Engineer: What is the target, and where does the binder sit on it?

Analyst: It is a YcfA-like protein from Prevotellaceae, possibly a single domain of it. The binder, a nanobody, sits against a patch of strands and an adjoining loop. All structures and changes in binding here are computed, not measured.

Engineer: The target sequence is: MAVNNFIVTFASSNEDKVFFKRTKIMKYSELYRKLKKAGCFLLRHGGRHDIWSNPANGKSAVVPRHGTGEVPQGTLKSIYQELGL

The starting nanobody, numbered sequentially and not by an antibody scheme, is: QVQLVESGGGLVQAGGSLRLSCTASGRTSSIEALAWFRQAPGKEREFLATVVTIYGTTYYMDSVKGRFTISRDKGKNTVYLQMDSLKPEDTAVYYCTAGTGGSNGYSYWGQGTQVTVSS

Predicted structure:
């Protein structure tokens, strides 16, 4: 199940919970900036996605081109792992 | 399917310069990035610089930024590493490598060329 809207793994009864809001939802625009800060770069454009690369190891990852979109947590992890970050 | 051959290594005094060359052959159209690494005795192979073939964009390790320049001659399938202000700690075998994208990283490697910087 994709996790959205500040998902937290806490009590189901909780209206409360403000905990739902502890998980920061990263937008793709922020992800692009973080990848650049980590030394990664745009290798080439694709159709609805771009190919990014880490120059230290030559690895690359498919990253959706969707600047205002929210990045699912699993997708974030996969992108970092594919880039060797 | 890609062969890489380095040349231009040698002995140089500290403060001097060398230009390394790496010529690619074979299925070179699949190359998306060309890079230089080096390996000093007893150390792990170290990334230095890369150039992206489609955009010509370059990236450098901080330790060589400003002293080393990567460039390429698209018509000759050759990538260069201009090394200026050389120091004894730059002594190493220098390797050219190519990546074709994907999860395997740099998949093709040259045999290396020795650079020795004397004090």
């Amino acid at each position: 199940m994709a996790v959205n809207n500040f998902i937290v793994t806490f009590a189901s009864s909780n209206e409360d919970k403000v905990f739902f809001k502890r998980t920061k939802i990263m937008k793709y625009s922020e992800l692009y900036r973080k990848l650049k800060k980590a030394g990664c770069f745009l290798l080439r454009h694709g159709g609805r996605h771009d190919i990014w690369s880490n120059p230290a190891n030559g690895k690359s990852a498919v990253v959706p081109r969707h600047g205002t979109g929210e990045v699912p947590q699993g997708t974030l992890k996969s992108i970092y792992q594919e880039l060797g970050l | 399917q890609v062969q890489l051959v380095e040349s231009g290594g040698g002995l140089v005094q500290a403060g001097g310069s060398l230009r390394l060359s790496c010529t690619a052959s074979g299925r070179t159209s699949s190359i998306e990035a060309l890079a230089w690494f080096r390996q000093a005795p007893g150390k792990e192979r170290e990334f230095l610089a890369t150039v992206v073939t489609i955009y010509g964009t370059t990236y450098y390790m901080d330790s060589v930024k400003g002293r080393f320049t990567i460039s390429r001659d698209k018509g000759k399938n050759t990538v260069y590493l201009q090394m200026d202000s050389l120091k004894p700690e730059d002594t190493a075998v220098y390797y050219c490598t190519a990546g074709t994208g994907g999860s395997n990283g740099y998949s093709y490697w040259g045999q290396g060329t020795q650079v020795t910087v004397s004090s």

How do they meet?

Analyst: Nanobody Glu32, in CDR1, forms a salt bridge with target Arg44. In CDR2, Thr50, Val52, Tyr55 and Tyr59 cover the target's Phe41, Leu43, Arg44 and Pro55. Framework Phe47 and CDR3's Tyr106 meet the target loop around Pro55, while Gly102 hydrogen-bonds to target Ser60.

Engineer: What happens with tryptophan in place of Tyr55 and lysine in place of Gly105?

Analyst: That is a large predicted loss. Tyr55 lies against target Leu43 and Arg44 and hydrogen-bonds to the His45 backbone, while Gly105, in CDR3, grazes target Asn57, Gly58 and Lys59. The variant has no reliable pose, so its contacts cannot tell us which swap is responsible.

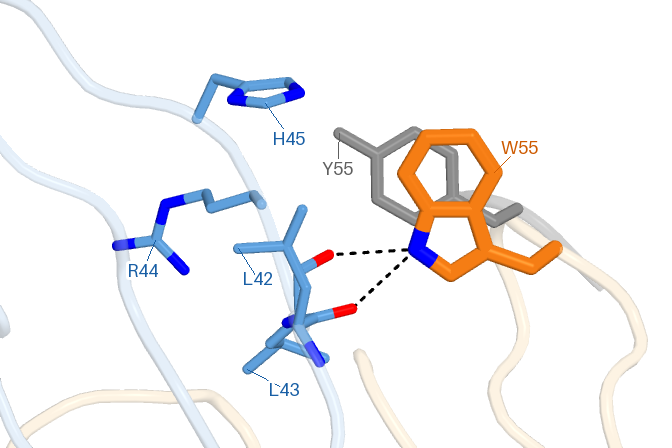
Tryptophan in place of Tyr55 near target Leu43, Arg44 and His45, with the old side chain gray, the new one orange and target residues blue. Only one of the repeated predictions is pictured each time, with dashes for its possible hydrogen bonds; the description keeps to bonds found in a majority of the models.

Engineer: And lysine in place of Tyr59?

Analyst: Predicted binding is essentially unchanged. The tyrosine touches target Phe41 and Pro55, and lysine keeps only Phe41, presumably through its hydrocarbon stem. An aromatic ring seems optional here.

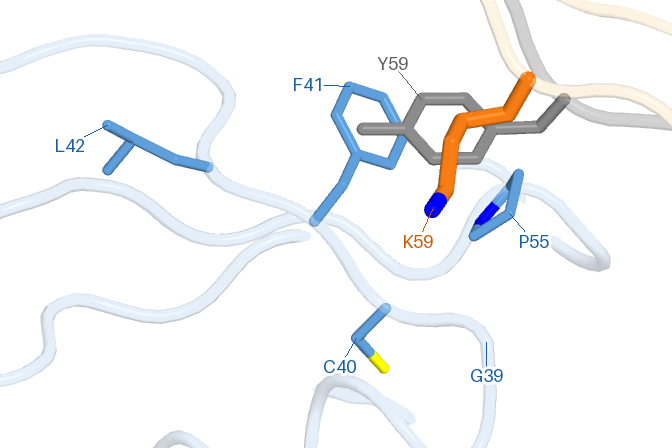
Lysine in place of Tyr59, with target Phe41 and Pro55.

Engineer: What about asparagine in place of Ser103, in CDR3?

Analyst: It comes out level in the prediction. Serine only brushes target Lys59. Asparagine also reaches toward Ser60 and Glu82, but makes no firm contact.

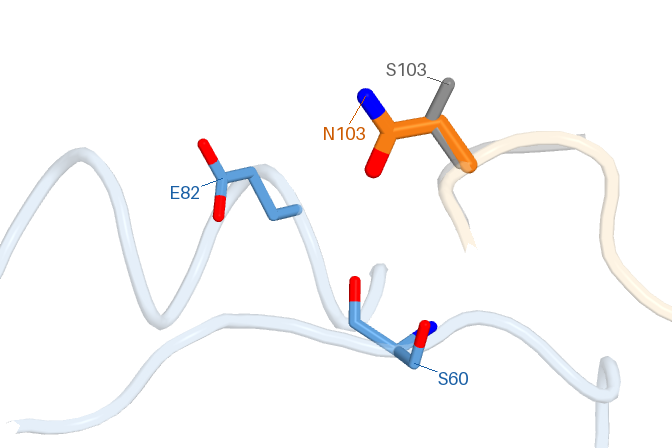
Asparagine in place of Ser103, with target Ser60 and Glu82.

Engineer: Suppose we pair tryptophan in place of Tyr55 with aspartate in place of Ser103?

Analyst: The modelled interaction gets weaker. Tryptophan rests on target Leu42, Leu43 and Arg44 without the His45 hydrogen bond, and nanobody Val52 loses contact with Leu43. Aspartate merely skims target Lys59 and Ser60. The larger ring may disturb its neighbours' fit, though neither swap is isolated.

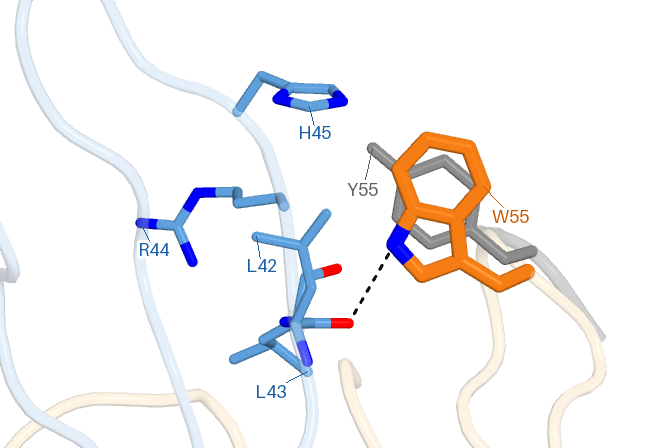
Tryptophan in place of Tyr55, with target Leu42 through His45.

Engineer: How about serine in place of both Tyr55 and Tyr106?

Analyst: Predicted binding is much weaker, and no dependable pose emerges. Tyr106 normally lies along target Pro55, Asn57 and Gly58, hydrogen-bonding to the backbones of Pro55 and Asn57. Serine is probably too small to cover that surface, but two rings disappear together, so the blame cannot be divided.

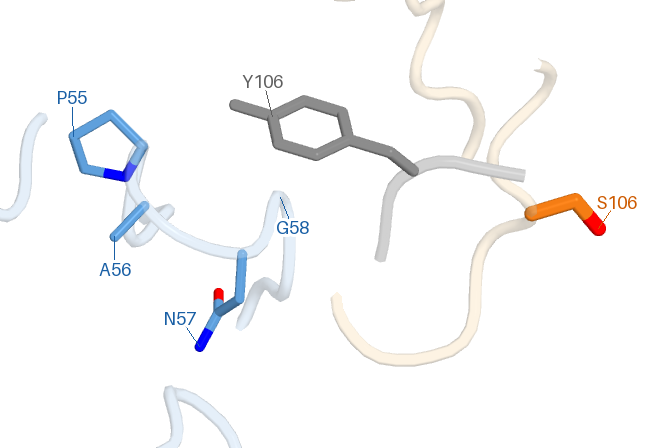
Serine in place of Tyr106 near target Pro55 through Gly58, with the variant laid onto the earlier pose.

Engineer: What does valine in place of Gly101 do?

Analyst: There is no clear predicted gain or loss. This CDR3 glycine lightly touches target Leu43 and Ser60, whereas valine finds no lasting contact. Neighbouring Gly102 loses its hydrogen bonds to Ser60, which suggests they are dispensable.

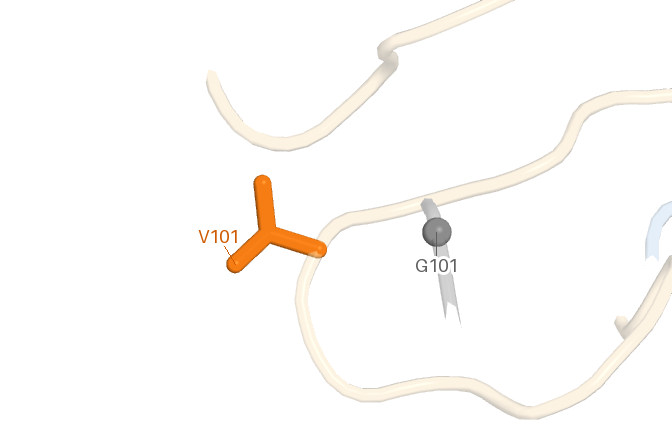
Valine in place of Gly101, with the old binder laid onto the new pose and no target residue close enough to draw.

Engineer: And phenylalanine in place of Tyr59, with isoleucine in place of Gly105?

Analyst: The pair ties with the current lead in the prediction. Phenylalanine keeps target Phe41 but loses Pro55. Isoleucine settles against target Phe41, Leu43, Ser53 and Gly58, forming a backbone hydrogen bond with Gly58. CDR3 gains bonds through Ser103 and Asn104 while losing others through Gly102 and Tyr106, so the changes may cancel.

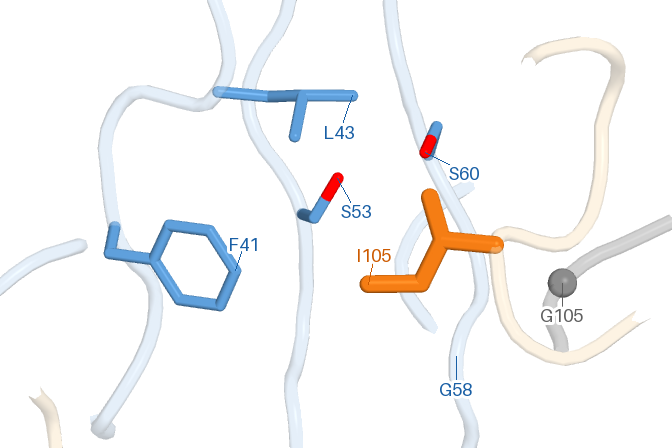
Isoleucine in place of Gly105 near target Phe41, Leu43 and Gly58, with the old binder laid onto the new pose.

Engineer: What about alanine in place of both Tyr55 and Ser103?

Analyst: The modelled interaction holds about steady. Ala55 gives up the tyrosine's packing and hydrogen bond, and Ala103 still just brushes target Lys59. Despite its contacts, Tyr55 appears replaceable, which shifts suspicion toward Tyr106 in the double-serine variant.

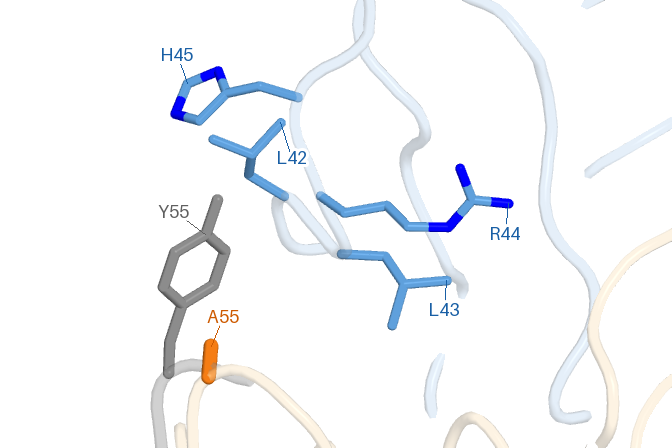
Alanine in place of Tyr55, with target Leu42 through His45.

Engineer: How does arginine in place of Gly105 fare?

Analyst: It comes out behind in the prediction, with no trustworthy pose. The glycine sits near target Lys59, so a long, positive side chain might be repelled or fit poorly. Size alone seems an incomplete explanation, since the isoleucine variant is tolerated.

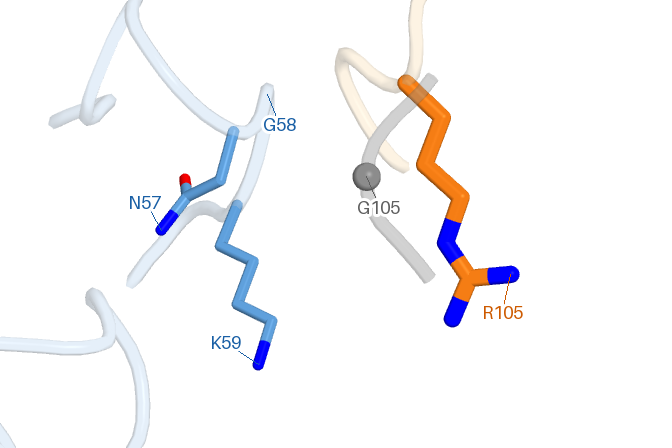
Arginine in place of Gly105, with target Asn57, Gly58 and Lys59.

Engineer: And glutamate in place of Ser103?

Analyst: Predicted binding stays about the same. Like serine, glutamate hardly meets target Lys59, and no salt bridge forms despite the opposite charges. The starting design remains the current lead.

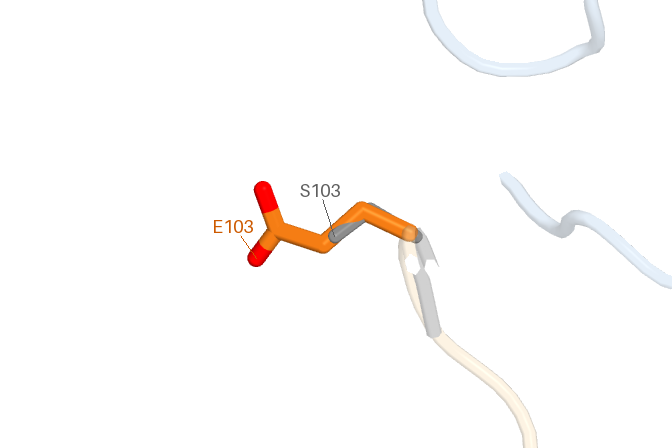
Glutamate in place of Ser103, with no target residue close enough to draw.

Engineer: What about arginine in place of Ile54 and serine in place of Thr57, both in CDR2?

Analyst: That gives a predicted gain, and both swaps carry into the current lead. Isoleucine grazes target Leu43, while arginine lies against target Arg44. Arginines can stack, although their charges repel. Nanobody position 57 makes no stable contact before or after, and some contacts elsewhere drop out, including Gly102's backbone bond to target Ser60. The contacts do not really explain the gain.

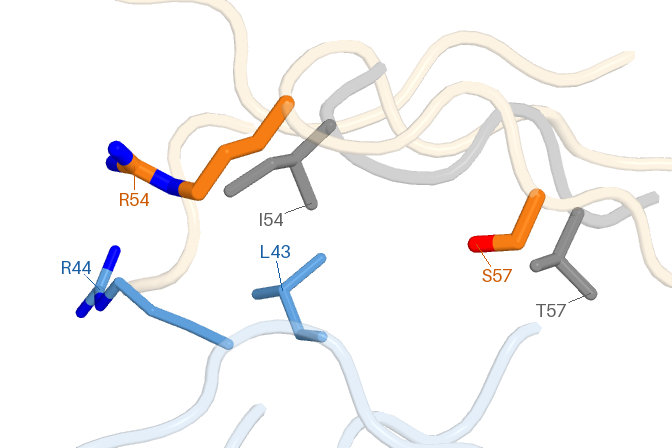
Arginine in place of Ile54 and serine in place of Thr57, with target Leu43 and Arg44.

Engineer: On that background, what does asparagine in place of Ala33 do?

Analyst: Predicted binding is stronger, and this variant becomes the current lead. The CDR1 alanine scarcely reaches target Leu43, but asparagine sits against it, and Gly102 regains its backbone bond to target Ser60. The slightly longer side chain probably fills a gap.

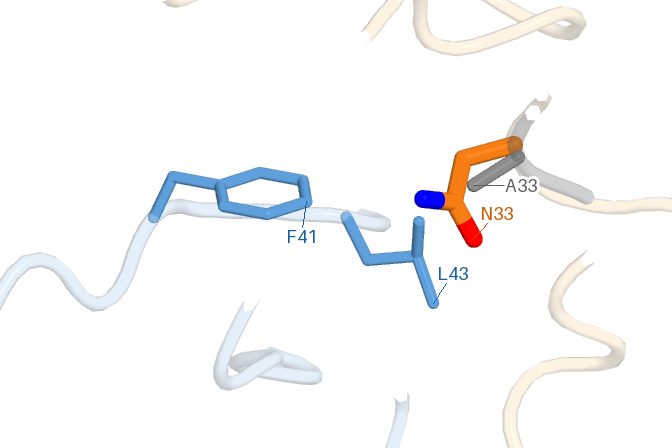
Asparagine in place of Ala33, with target Phe41 and Leu43.

Engineer: And histidine in place of Gly102, with tyrosine in place of Gly105?

Analyst: The modelled interaction gets far weaker. Histidine loses the bond to target Ser60 and only skims Arg44, while tyrosine makes glancing contact with target Asn57 and Gly58. Tyr106 also loses its backbone bond to Asn57. Two rings replacing flexible glycines may distort CDR3.

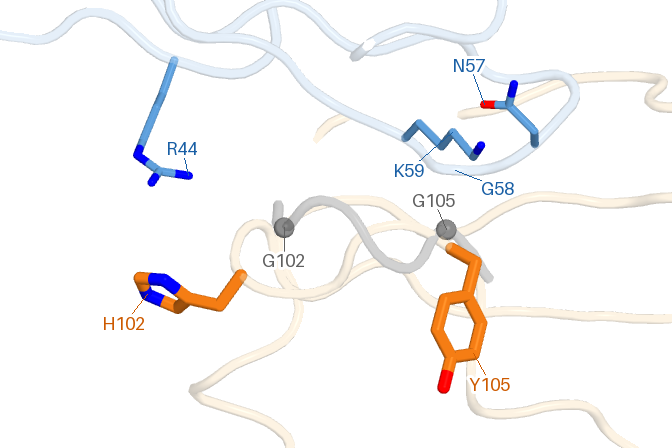
Histidine in place of Gly102 and tyrosine in place of Gly105, with target Arg44 and Asn57 through Lys59.

Engineer: What about leucine in place of Tyr106?

Analyst: The result is a predicted loss. Leucine keeps none of the tyrosine's contacts with the target loop, and nanobody Asn33 shifts from target Leu43 to Phe41. New framework contacts do not compensate. The loop seems to need more than hydrophobicity, perhaps a flat ring with a hydroxyl.

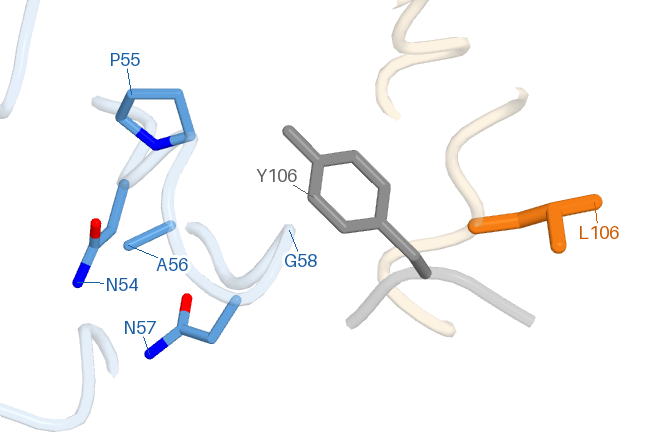
Leucine in place of Tyr106, with target Asn54 through Gly58.

Engineer: How about glutamine in place of Tyr55, with arginine in place of Gly105?

Analyst: This variant falls far behind in the prediction. Glutamine trades the tyrosine's packing and hydrogen bond for faint contact with target Leu43 through His45. Arginine touches and hydrogen-bonds to target Gly58, but Gly102 and Tyr106 lose backbone bonds. Arg105 is unfavorable alone on the starting design, so it probably contributes.

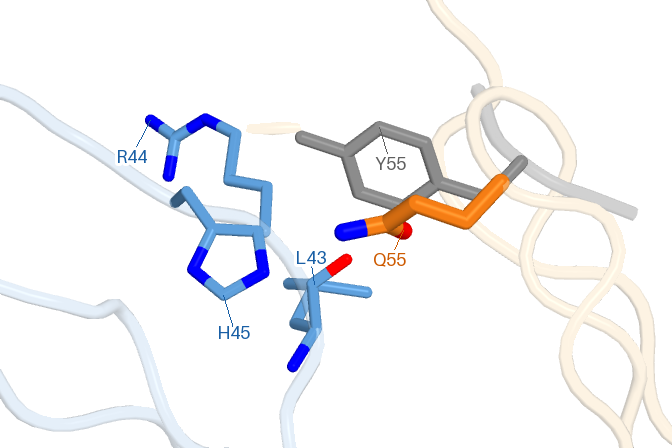
Glutamine in place of Tyr55, with target Leu43, Arg44 and His45.

Engineer: And phenylalanine in place of Thr50?

Analyst: Predicted binding is much weaker. Threonine rests on target Phe41, and phenylalanine reaches Pro55 as well. Although some other contacts appear, nanobody Val52 loses Phe41 and Tyr55 loses its bond to target His45. The ring likely crowds a snug spot and displaces its neighbours.

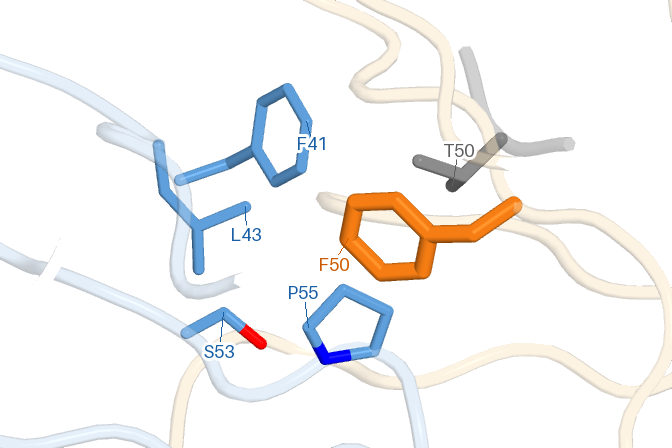
Phenylalanine in place of Thr50, with target Phe41, Leu43, Ser53 and Pro55.

Engineer: What happens with isoleucine back in place of Arg54?

Analyst: The modelled interaction is about as strong as before. Isoleucine hardly touches target Arg44, removing both the packing and the like-charge pairing, which may offset each other. The earlier gain therefore cannot be credited to arginine alone, and Ser57 has no variant of its own.

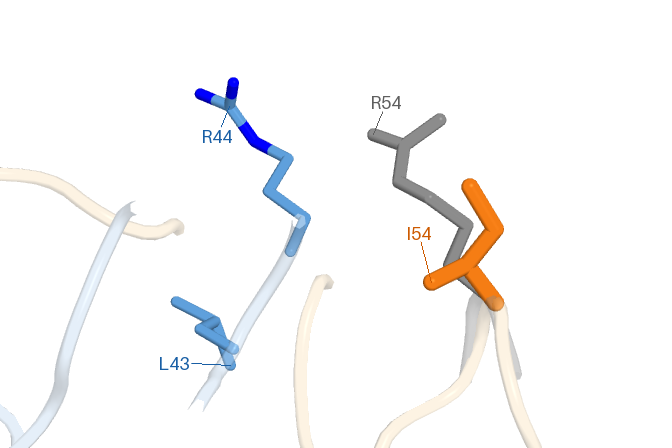
Isoleucine in place of Arg54, with target Leu43 and Arg44.

Engineer: And aspartate in place of Arg54, with tyrosine in place of Gly102?

Analyst: Together they bring a large predicted loss. Aspartate only grazes target Arg44, forming no salt bridge, and tyrosine loses the backbone bond to target Ser60. Other variants lose that bond harmlessly, so bulk at position 102 is a likelier cause, though aspartate may share the blame.

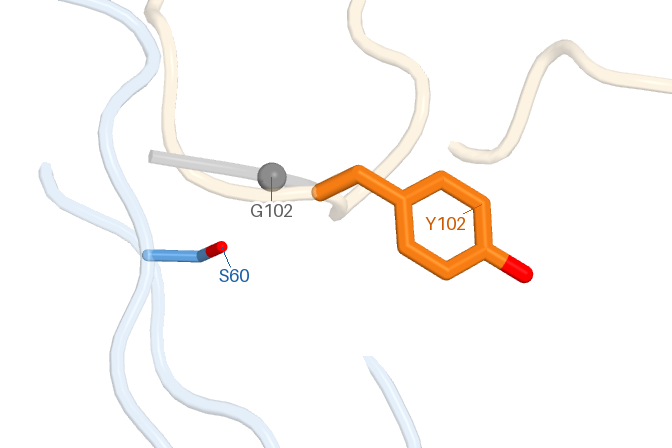
Tyrosine in place of Gly102, with target Ser60.

Engineer: What about phenylalanine in place of both Arg54 and Tyr55?

Analyst: It comes out even in the prediction. Phe54 lies against target Arg44 without the charge repulsion. Phe55 spreads across target Leu42 through His45 but lacks the hydroxyl, again suggesting that the His45 bond is optional.

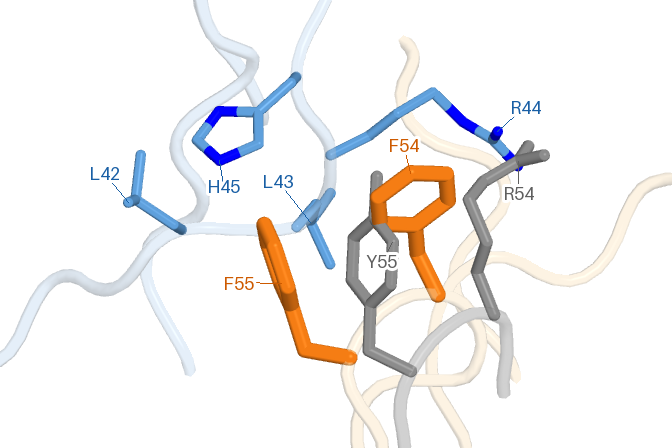
Phenylalanine in place of Arg54 and Tyr55, with target Leu42 through His45.

Engineer: Which design is best overall?

Analyst: The one carrying Asn33, Arg54 and Ser57. Its predicted binding is much stronger than the starting design's, with moderate confidence in the modelled interface. Its sequence is: QVQLVESGGGLVQAGGSLRLSCTASGRTSSIENLAWFRQAPGKEREFLATVVTRYGSTYYMDSVKGRFTISRDKGKNTVYLQMDSLKPEDTAVYYCTAGTGGSNGYSYWGQGTQVTVSS

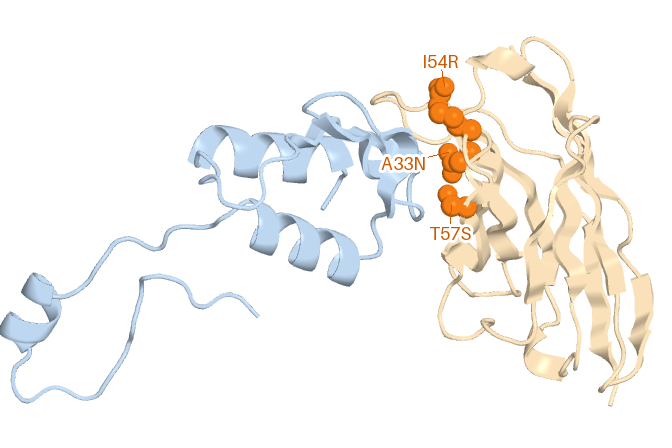
The whole final complex, with the target pale blue, the nanobody pale orange and the changed side chains as orange spheres.

Engineer: So what does this target want from a binder?

Analyst: The predictions favor compact side chains over the target's Phe41 and Leu43: threonine at nanobody position 50 and asparagine at 33, alongside Val52. They favor tyrosine at 106 against the target's Pro55 to Gly58 loop. Glu32 keeps its salt bridge to target Arg44, though no swap tests it or Val52.

Arg54 and Ser57 are favored as a pair, but position 54 also accepts hydrophobic residues. Positions 59, 101 and 103 look permissive, and 55 tolerates alanine or phenylalanine in the pairs tried. The predictions argue against phenylalanine at 50, leucine at 106 and arginine at 105. Less certainly, because they appear only with other swaps, they also disfavor tryptophan at 55, lysine or tyrosine at 105, and rings at 102, so glycine is the safer choice at both 102 and 105.